Designing a nanobody against a glyoxalase-like domain-containing protein

The target is a glyoxalase-like domain-containing protein from the Terrabacteria group: MATEIQISFDANDPPKLAGFWAQALGYVQQPPPPGFATWEEFAVKNNIPFDSVDDYAAIIDPDGRGPRFLFQRVPEGKTAKNRVHLDIRPGLDAVARLVSLGATRVREHNDQTGHWVVMLDPEGNEFCVS

The starting nanobody: EVQLVESGGGLVQPGGSLRLSCAASGRTSDINAMGWYRQAPGKGRELVAGIKAFDGRTGYADSVKGRFTISRDNAKNTLYLQMNSLRPEDTAVYYCAFYSPLGALLGSEDWSYWGQGTLVTVSS

A model of the two together, with the target as the first chain:
């Protein structure tokens, strides 16, 4: 039995970055605890100081097959190329949609080794689309 | 599994000062916000002051701004409320609370922790 994994992102704006990846992957936002309709309602009704619930966000595969993504607020920005990145396979016709969601197209690669487009998410994390 | 114990309350005259302490024990690594709350007789519990764990940012209710100061000592795992220029309307039971929004996000039942309270009475 293979070990389960969770994907974790350091983010400057966890809810916003989670929103991008949810739409990119067909994932949904993890809901607040039972009894609350939104994370804002949860925070207000419990008098949580600052917007501290926004320091984390999570997205889940509604079909339960893919890993959970967790996004954690950090103060620093990205300063170098990531040495780990995601490869997602929605089809190359998704590139225009991903740009409209806030990604940046960097370059296309098409040769004997494969055909993909290198992109940046809204916080500049590299990922590949094929 | 976080336990909070408040101390430092008591009787004080108007214009006086008190320093409340909140000693925390147990695992606090996933706590990202802390606050002092108060509840006067017949009133709801209100947030008085908050402090954010990762950057130290503080916030205050308008009624205490300029008179109260929240601070923490990470080495002692203790939260403080310095209360100056006290007024009779500051009379209340004061509570500290620690929050784990990550705990709530991940479905933990233990996402907030509260002390039992310490009474502050401001009267001449």
């Amino acid at each position: 039995m293979a070990t389960e994994i969770q994907i974790s992102f350091d983010a400057n704006d966890p809810p916003k970055l989670a929103g991008f990846w949810a739409q990119a992957l067909g994932y949904v936002q993890q809901p607040p605890p039972p009894g609350f309709a939104t994370w804002e309602e949860f925070a207000v009704k419990n008098n949580i100081p600052f917007d501290s619930v926004d320091d984390y966000a999570a997205i889940i595969d509604p079909d339960g097959r893919g890993p959970r993504f967790l996004f954690q607020r950090v103060p620093e920005g990205k300063t170098a190329k990531n040495r780990v990145h995601l490869d997602i396979r929605p089809g190359l016709d998704a590139v225009a949609r991903l740009v409209s969601l806030g990604a940046t197209r960097v370059r296309e690669h098409n040769d004997q080794t494969g055909h993909w487009v290198v992109m940046l998410d809204p916080e500049g994390n590299e990922f590949c689309v094929s | 599994e976080v336990q909070l114990v408040e101390s430092g309350g008591g009787l004080v005259q108007p214009g006086g000062s008190l320093r409340l302490s909140c000693a925390a024990s147990g695992r606090t690594s996933d706590i990202n916000a802390m606050g002092w709350y108060r509840q006067a007789p017949g009133k709801g519990r209100e947030l008085v002051a908050g402090i954010k764990a990762f950057d130290g940012r503080t916030g205050y209710a308008d009624s205490v701004k300029g008179r109260f100061t929240i601070s923490r000592d990470n080495a002692k795992n203790t939260l403080y409320l310095q209360m100056n220029s006290l007024r009779p309307e500051d009379t209340a039971v004061y509570y500290c609370a620690f929050y784990s929004p990550l705990g709530a996000l991940l479905g933990s039942e233990d996402w907030s922790y509260w002390g039992q309270g310490t009474l502050v009475t401001v009267s001449s």

All structures and effects described here are predictions from a structural model, and none has been measured.

1. When G50->L and F54->M are modeled together in the starting nanobody, the complex is destabilized. Originally, G50 grazes target P49 and F50, while F54 lies against target R73 and P75. The variant cannot be placed reliably on the target. Leucine may crowd a spot that suits glycine, but its effect cannot be separated from that of the methionine. The starting design remains the incumbent.

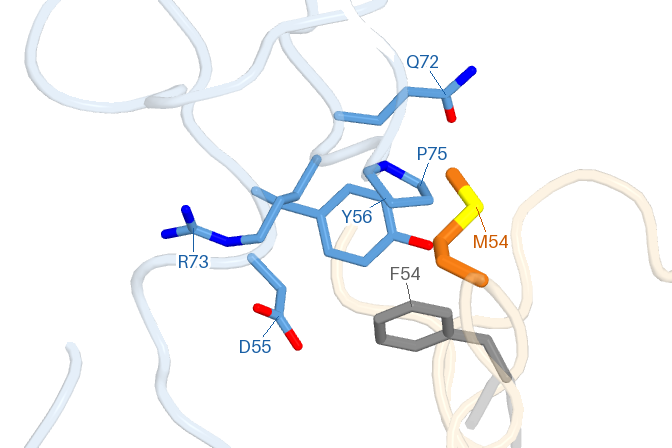
F54->M near target R73 and P75, with the old side chain in gray, the new one in orange and target residues in blue. Throughout, dashed lines are the polar contacts of just the one model drawn; the description keeps to bonds found in a majority of the models.

2. Predicted outcome of G59->L: a more stable complex. Glycine hardly reaches target F50, whereas leucine packs against it. The gain probably comes from covering more of that aromatic side chain with a nonpolar partner. This variant becomes the incumbent.

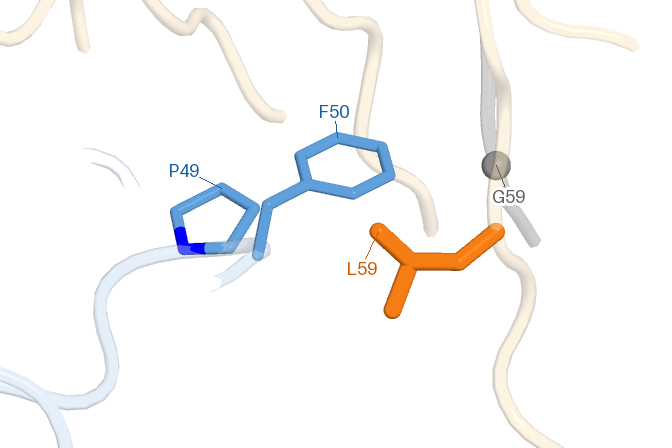
G59->L beside target P49 and F50.

3. Applied to the incumbent, A33->D with L105->V is predicted to be detrimental to binding. Valine keeps the leucine's contacts with target W39, Y56, A57 and A58. D33 trades alanine's packing against target P49 for a hydrogen bond to target S52, but sits close to the like charge of target D55. Binder N32 loses its hydrogen bond to that aspartate and binder F54 leaves target R73 and V74, although binder R45 gains a backbone hydrogen bond with target N47. Repulsion may contribute in this setting, but neither mutation is isolated. The incumbent stays.

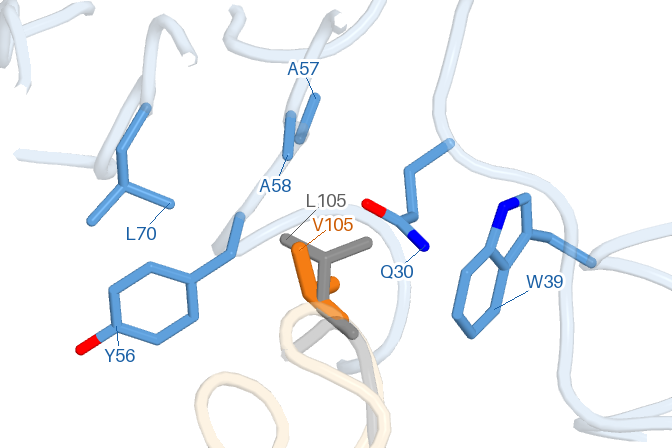
L105->V among target W39, Y56, A57 and A58.

4. When N32->D, Y99->F, P101->L and L105->V are modeled together, the complex is stabilized. Binder residue 32 switches its hydrogen bond from target D55 to target Y56 and also packs against that tyrosine. Where proline met target V53, L101 spans target I48, S52 and V53. F99 stays on target I48 and P49, and V105 keeps the leucine's partners. Binder L106 gains a backbone hydrogen bond to target R68, while F54 again loses its packing. Broader contact at 32 and 101 plausibly helps, though no single mutation can take the credit. All four are carried forward.

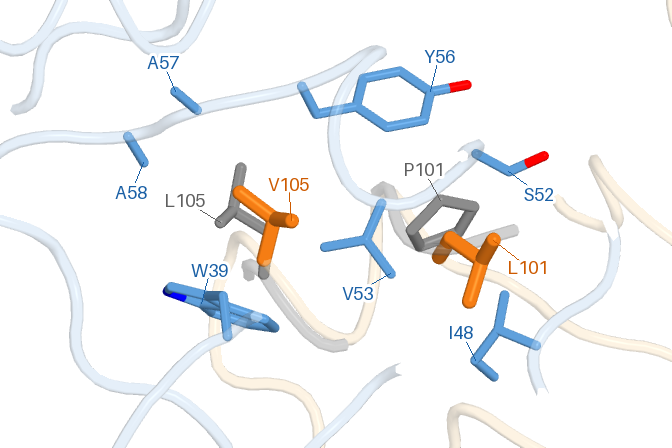
L105->V and P101->L with target W39, I48, S52, V53 and Y56.

5. Predicted outcome of F99->V with L106->Q: a much less stable complex. The F99 ring covers target I48 and P49, whereas the shorter valine only brushes I48. Q106 preserves the backbone hydrogen bond to target R68 but gives up leucine's packing there. Both mutations remove nonpolar contact, the likely cause, and neither is kept.

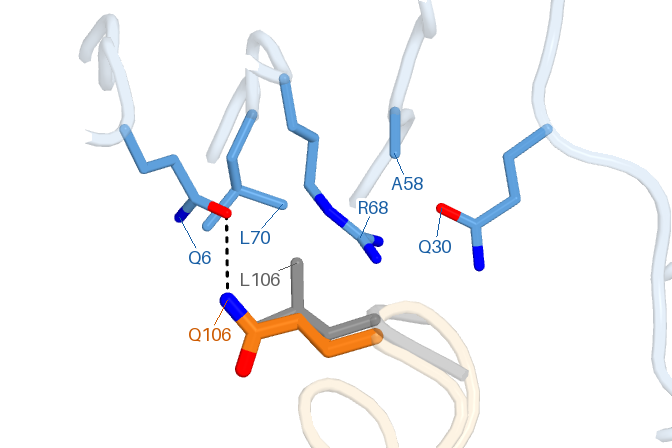
L106->Q near target Q30, R68 and L70.

6. Applied to the incumbent, D30->S with A33->D is predicted to benefit binding. Binder residue 30 has no persistent target contact before or after. Alanine 33 only skims target P49 and S52 in this background, while aspartate packs against target P49 and F50 and hydrogen-bonds to S52. Binder K52 also gains a hydrogen bond to that serine. A33->D was part of a losing pair in variant 3, so context seems to matter: residue 32 has since changed partners, and removing D30 may make a new negative charge easier to accommodate. Both mutations join the incumbent.

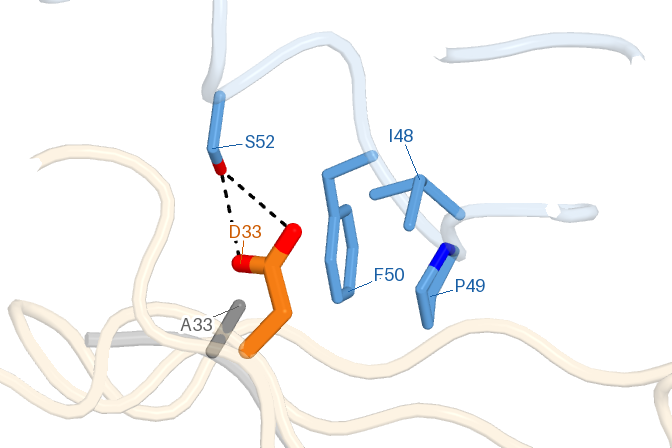
A33->D beside target P49, F50 and S52.

7. When D33->L and V105->L are modeled, the complex is destabilized. L33 makes only glancing contact with target I48 and S52, and its side chain cannot hydrogen-bond. Binder K52 also loses its bond to target S52, while binder F99 and L101 slip off target P49 and V53, respectively. L105 has the same partners as valine, so suspicion falls mainly on position 33. The incumbent holds.

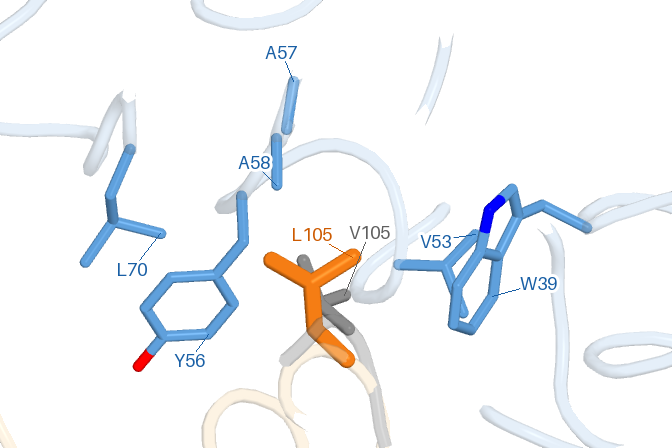
V105->L among target W39, Y56, A57 and A58.

8. Predicted outcome of L102->D: a strongly destabilized complex. Leucine lies against target Y56 and L70. Aspartate keeps only the tyrosine contact, and neighboring binder L101 loses target V53. This single mutation probably costs both hydrophobic packing and the energy of stripping water from a carboxylate beside a nonpolar surface. L102 stays.

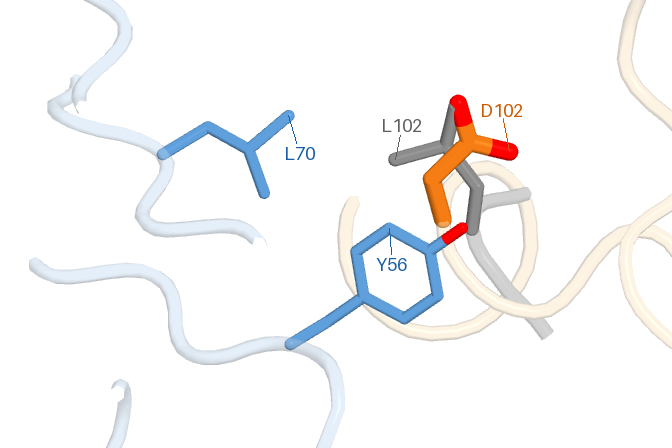
L102->D beside target Y56 and L70.

9. Applied to the incumbent, I51->P with L102->R is predicted to be highly detrimental to binding. Beforehand, I51 just reaches target F50 and L102 rests on target Y56 and L70. The variant has no dependable pose from which to read new contacts. Arginine would put another charge on that hydrophobic patch, and proline could distort the strand leading into CDR2. Either might be responsible, and both are dropped.

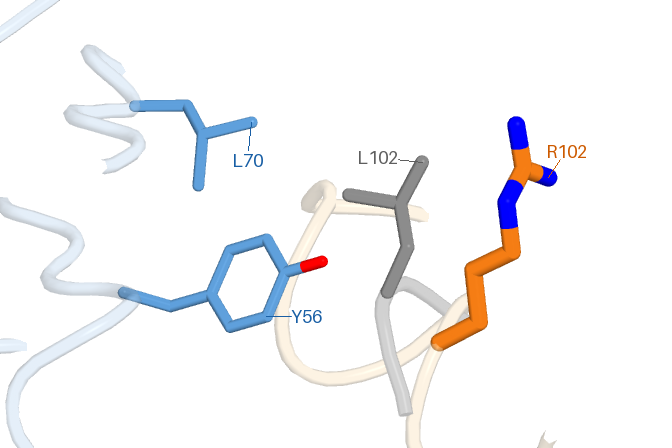
L102->R beside target Y56 and L70.

10. When S100->N is modeled, the stability of the complex is essentially unaffected. Neither side chain makes lasting contact with the target. Binder R45 gains a backbone hydrogen bond with target N47, while binder L101, A104 and W111 lose packing against target V53, F42 and I48, respectively. These shifts apparently amount to little, and the incumbent keeps its serine.

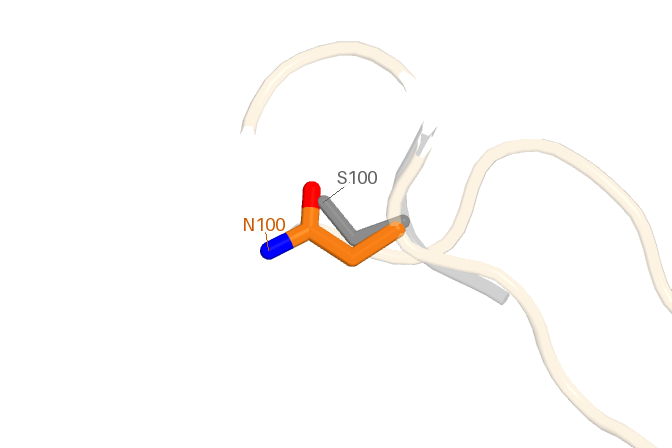
S100->N, with no target residue close enough to be drawn.

11. Predicted outcome of D33->I with V105->L: a far less stable complex. Isoleucine retains the packing against target P49 and F50, but the hydrogen bonds from binder residues 33 and 52 to target S52 disappear. L105 keeps valine's partners, binder L106 loses its backbone bond to target R68, and binder F54 picks up target V74. Taken with variant 7, this suggests that nonpolar bulk cannot replace the polar contact at 33, although the contacts do not clearly explain why isoleucine fares worse than leucine. Neither mutation is retained.

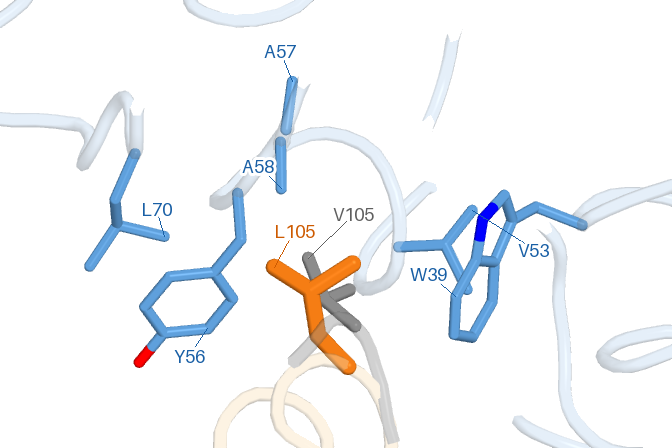
V105->L with target W39, V53, Y56, A57 and A58.

12. Applied to the incumbent, L59->I with G103->R is predicted to improve binding. Isoleucine covers target P49 and F50, as leucine does in the incumbent, and binder residue 103 has no consistent partner in either form. The contacts therefore leave the gain unexplained. A beta-branched side chain might fit better, or replacing glycine might stiffen CDR3. Both mutations are carried forward.

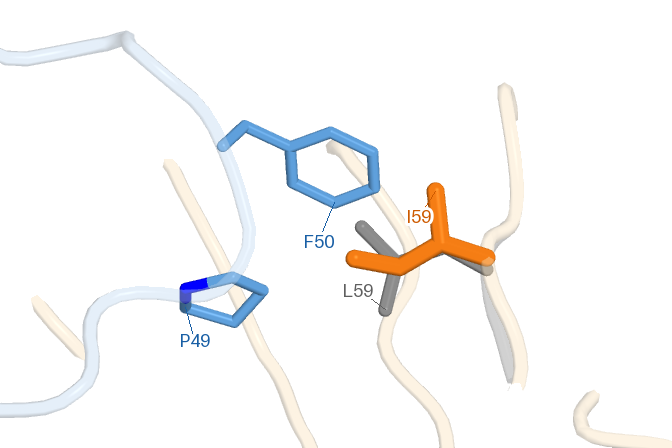
L59->I beside target P49 and F50.

13. When G107->L and W111->E are modeled, the complex is severely destabilized. In the incumbent, G107 lightly touches target Q30, and W111 spreads across target F42, N46 and I48. No trustworthy pose emerges for the variant. Replacing a broad indole with a carboxylate would plausibly forfeit that packing, though leucine at 107 could also strain the loop. The incumbent is unchanged.

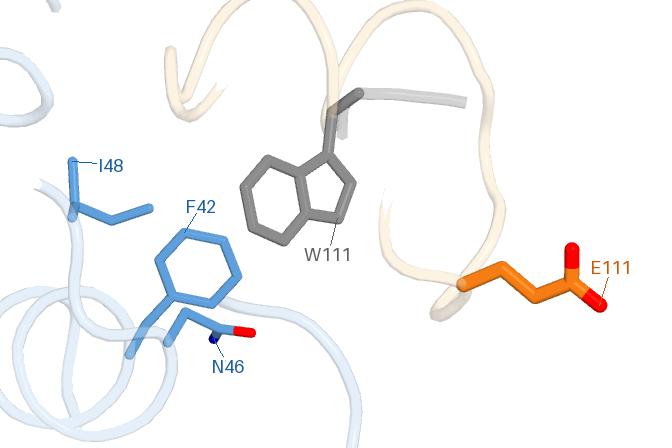
W111->E near target F42, N46 and I48, with the variant laid onto the earlier design's pose.

14. Predicted outcome of L101->I, L102->S, A104->F and G107->D together: a greatly weakened complex. I101 keeps target S52 but loses V53 and Y56, and S102 keeps target Y56 but loses L70. F104, despite its size, gives up alanine's contact with target F42, and D107 no longer grazes target Q30. Binder V105 also comes away from target Y56, A57 and A58. A new salt bridge from binder R57 to target D55 apparently cannot offset so much lost CDR3 packing. All four mutations are discarded.

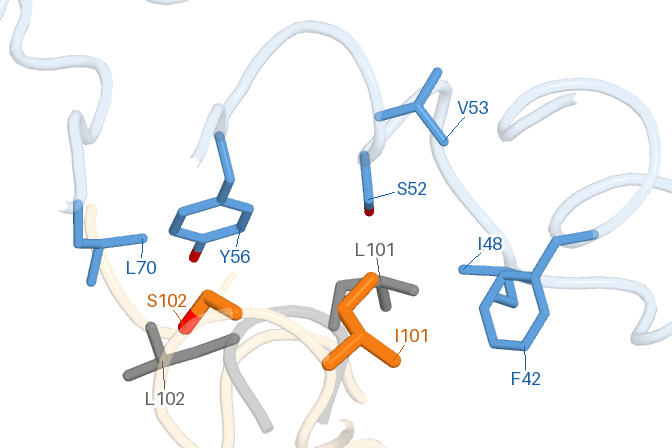
L101->I and L102->S with target S52, V53, Y56 and L70.

15. Applied to the incumbent, G50->F is predicted to be very harmful to binding. Glycine scarcely meets target P49 and F50, while the new ring packs against target P49 and S52. Binder R45, K52 and F54 also gain contacts with target N47, S52 and R73, respectively. However, binder D32 loses both its hydrogen bond and its packing with target Y56, and binder D33 leaves target P49. The added bulk probably displaces more valuable CDR1 contacts, consistent with the crowding suspected in variant 1. Glycine stays.

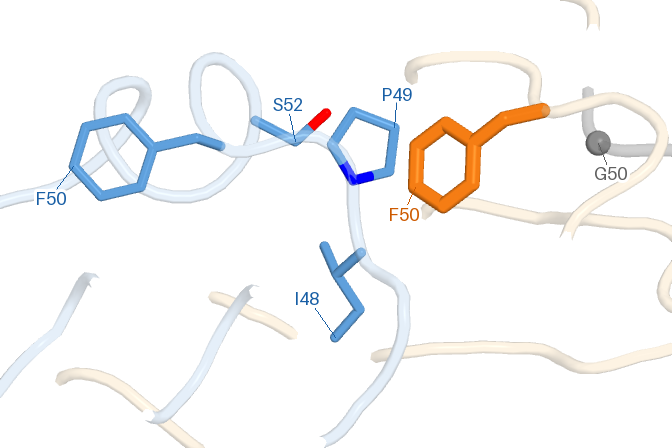
Binder G50->F beside target I48, P49, F50 and S52.

The best design is variant 12, which is predicted to bind far better than the start. It carries D30->S, N32->D, A33->D, G59->I, Y99->F, P101->L, G103->R and L105->V.

Its sequence: EVQLVESGGGLVQPGGSLRLSCAASGRTSSIDDMGWYRQAPGKGRELVAGIKAFDGRTIYADSVKGRFTISRDNAKNTLYLQMNSLRPEDTAVYYCAFFSLLRAVLGSEDWSYWGQGTLVTVSS

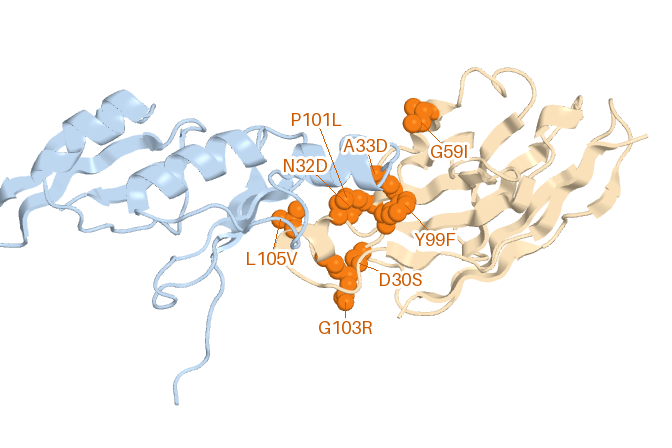
The whole final complex, with the target in pale blue, the binder in pale orange and side chains that differ from the start as orange spheres.

The predictions favor a binder with a largely hydrophobic CDR3 face. Aromatic F99 and W111 cover the target surface around F42, I48 and P49. Aliphatic L101 and L102 cover target V53, Y56 and L70, V105 fills the site lined by target W39 and Y56 to A58, and L106 lies against target R68. In CDR2, leucine or isoleucine at 59 suits target F50.

The favored polar contacts run from binder D32 to target Y56, from binder D33 and K52 to target S52, from binder K52 to target D55, and from framework Y37 to the backbone of target N47. The models argue against charge at binder position 102 and bulk at 50. Less directly, since those mutations came in combinations, they also argue against a hydrophobic replacement for D33 and against giving up the rings at 99 and 111.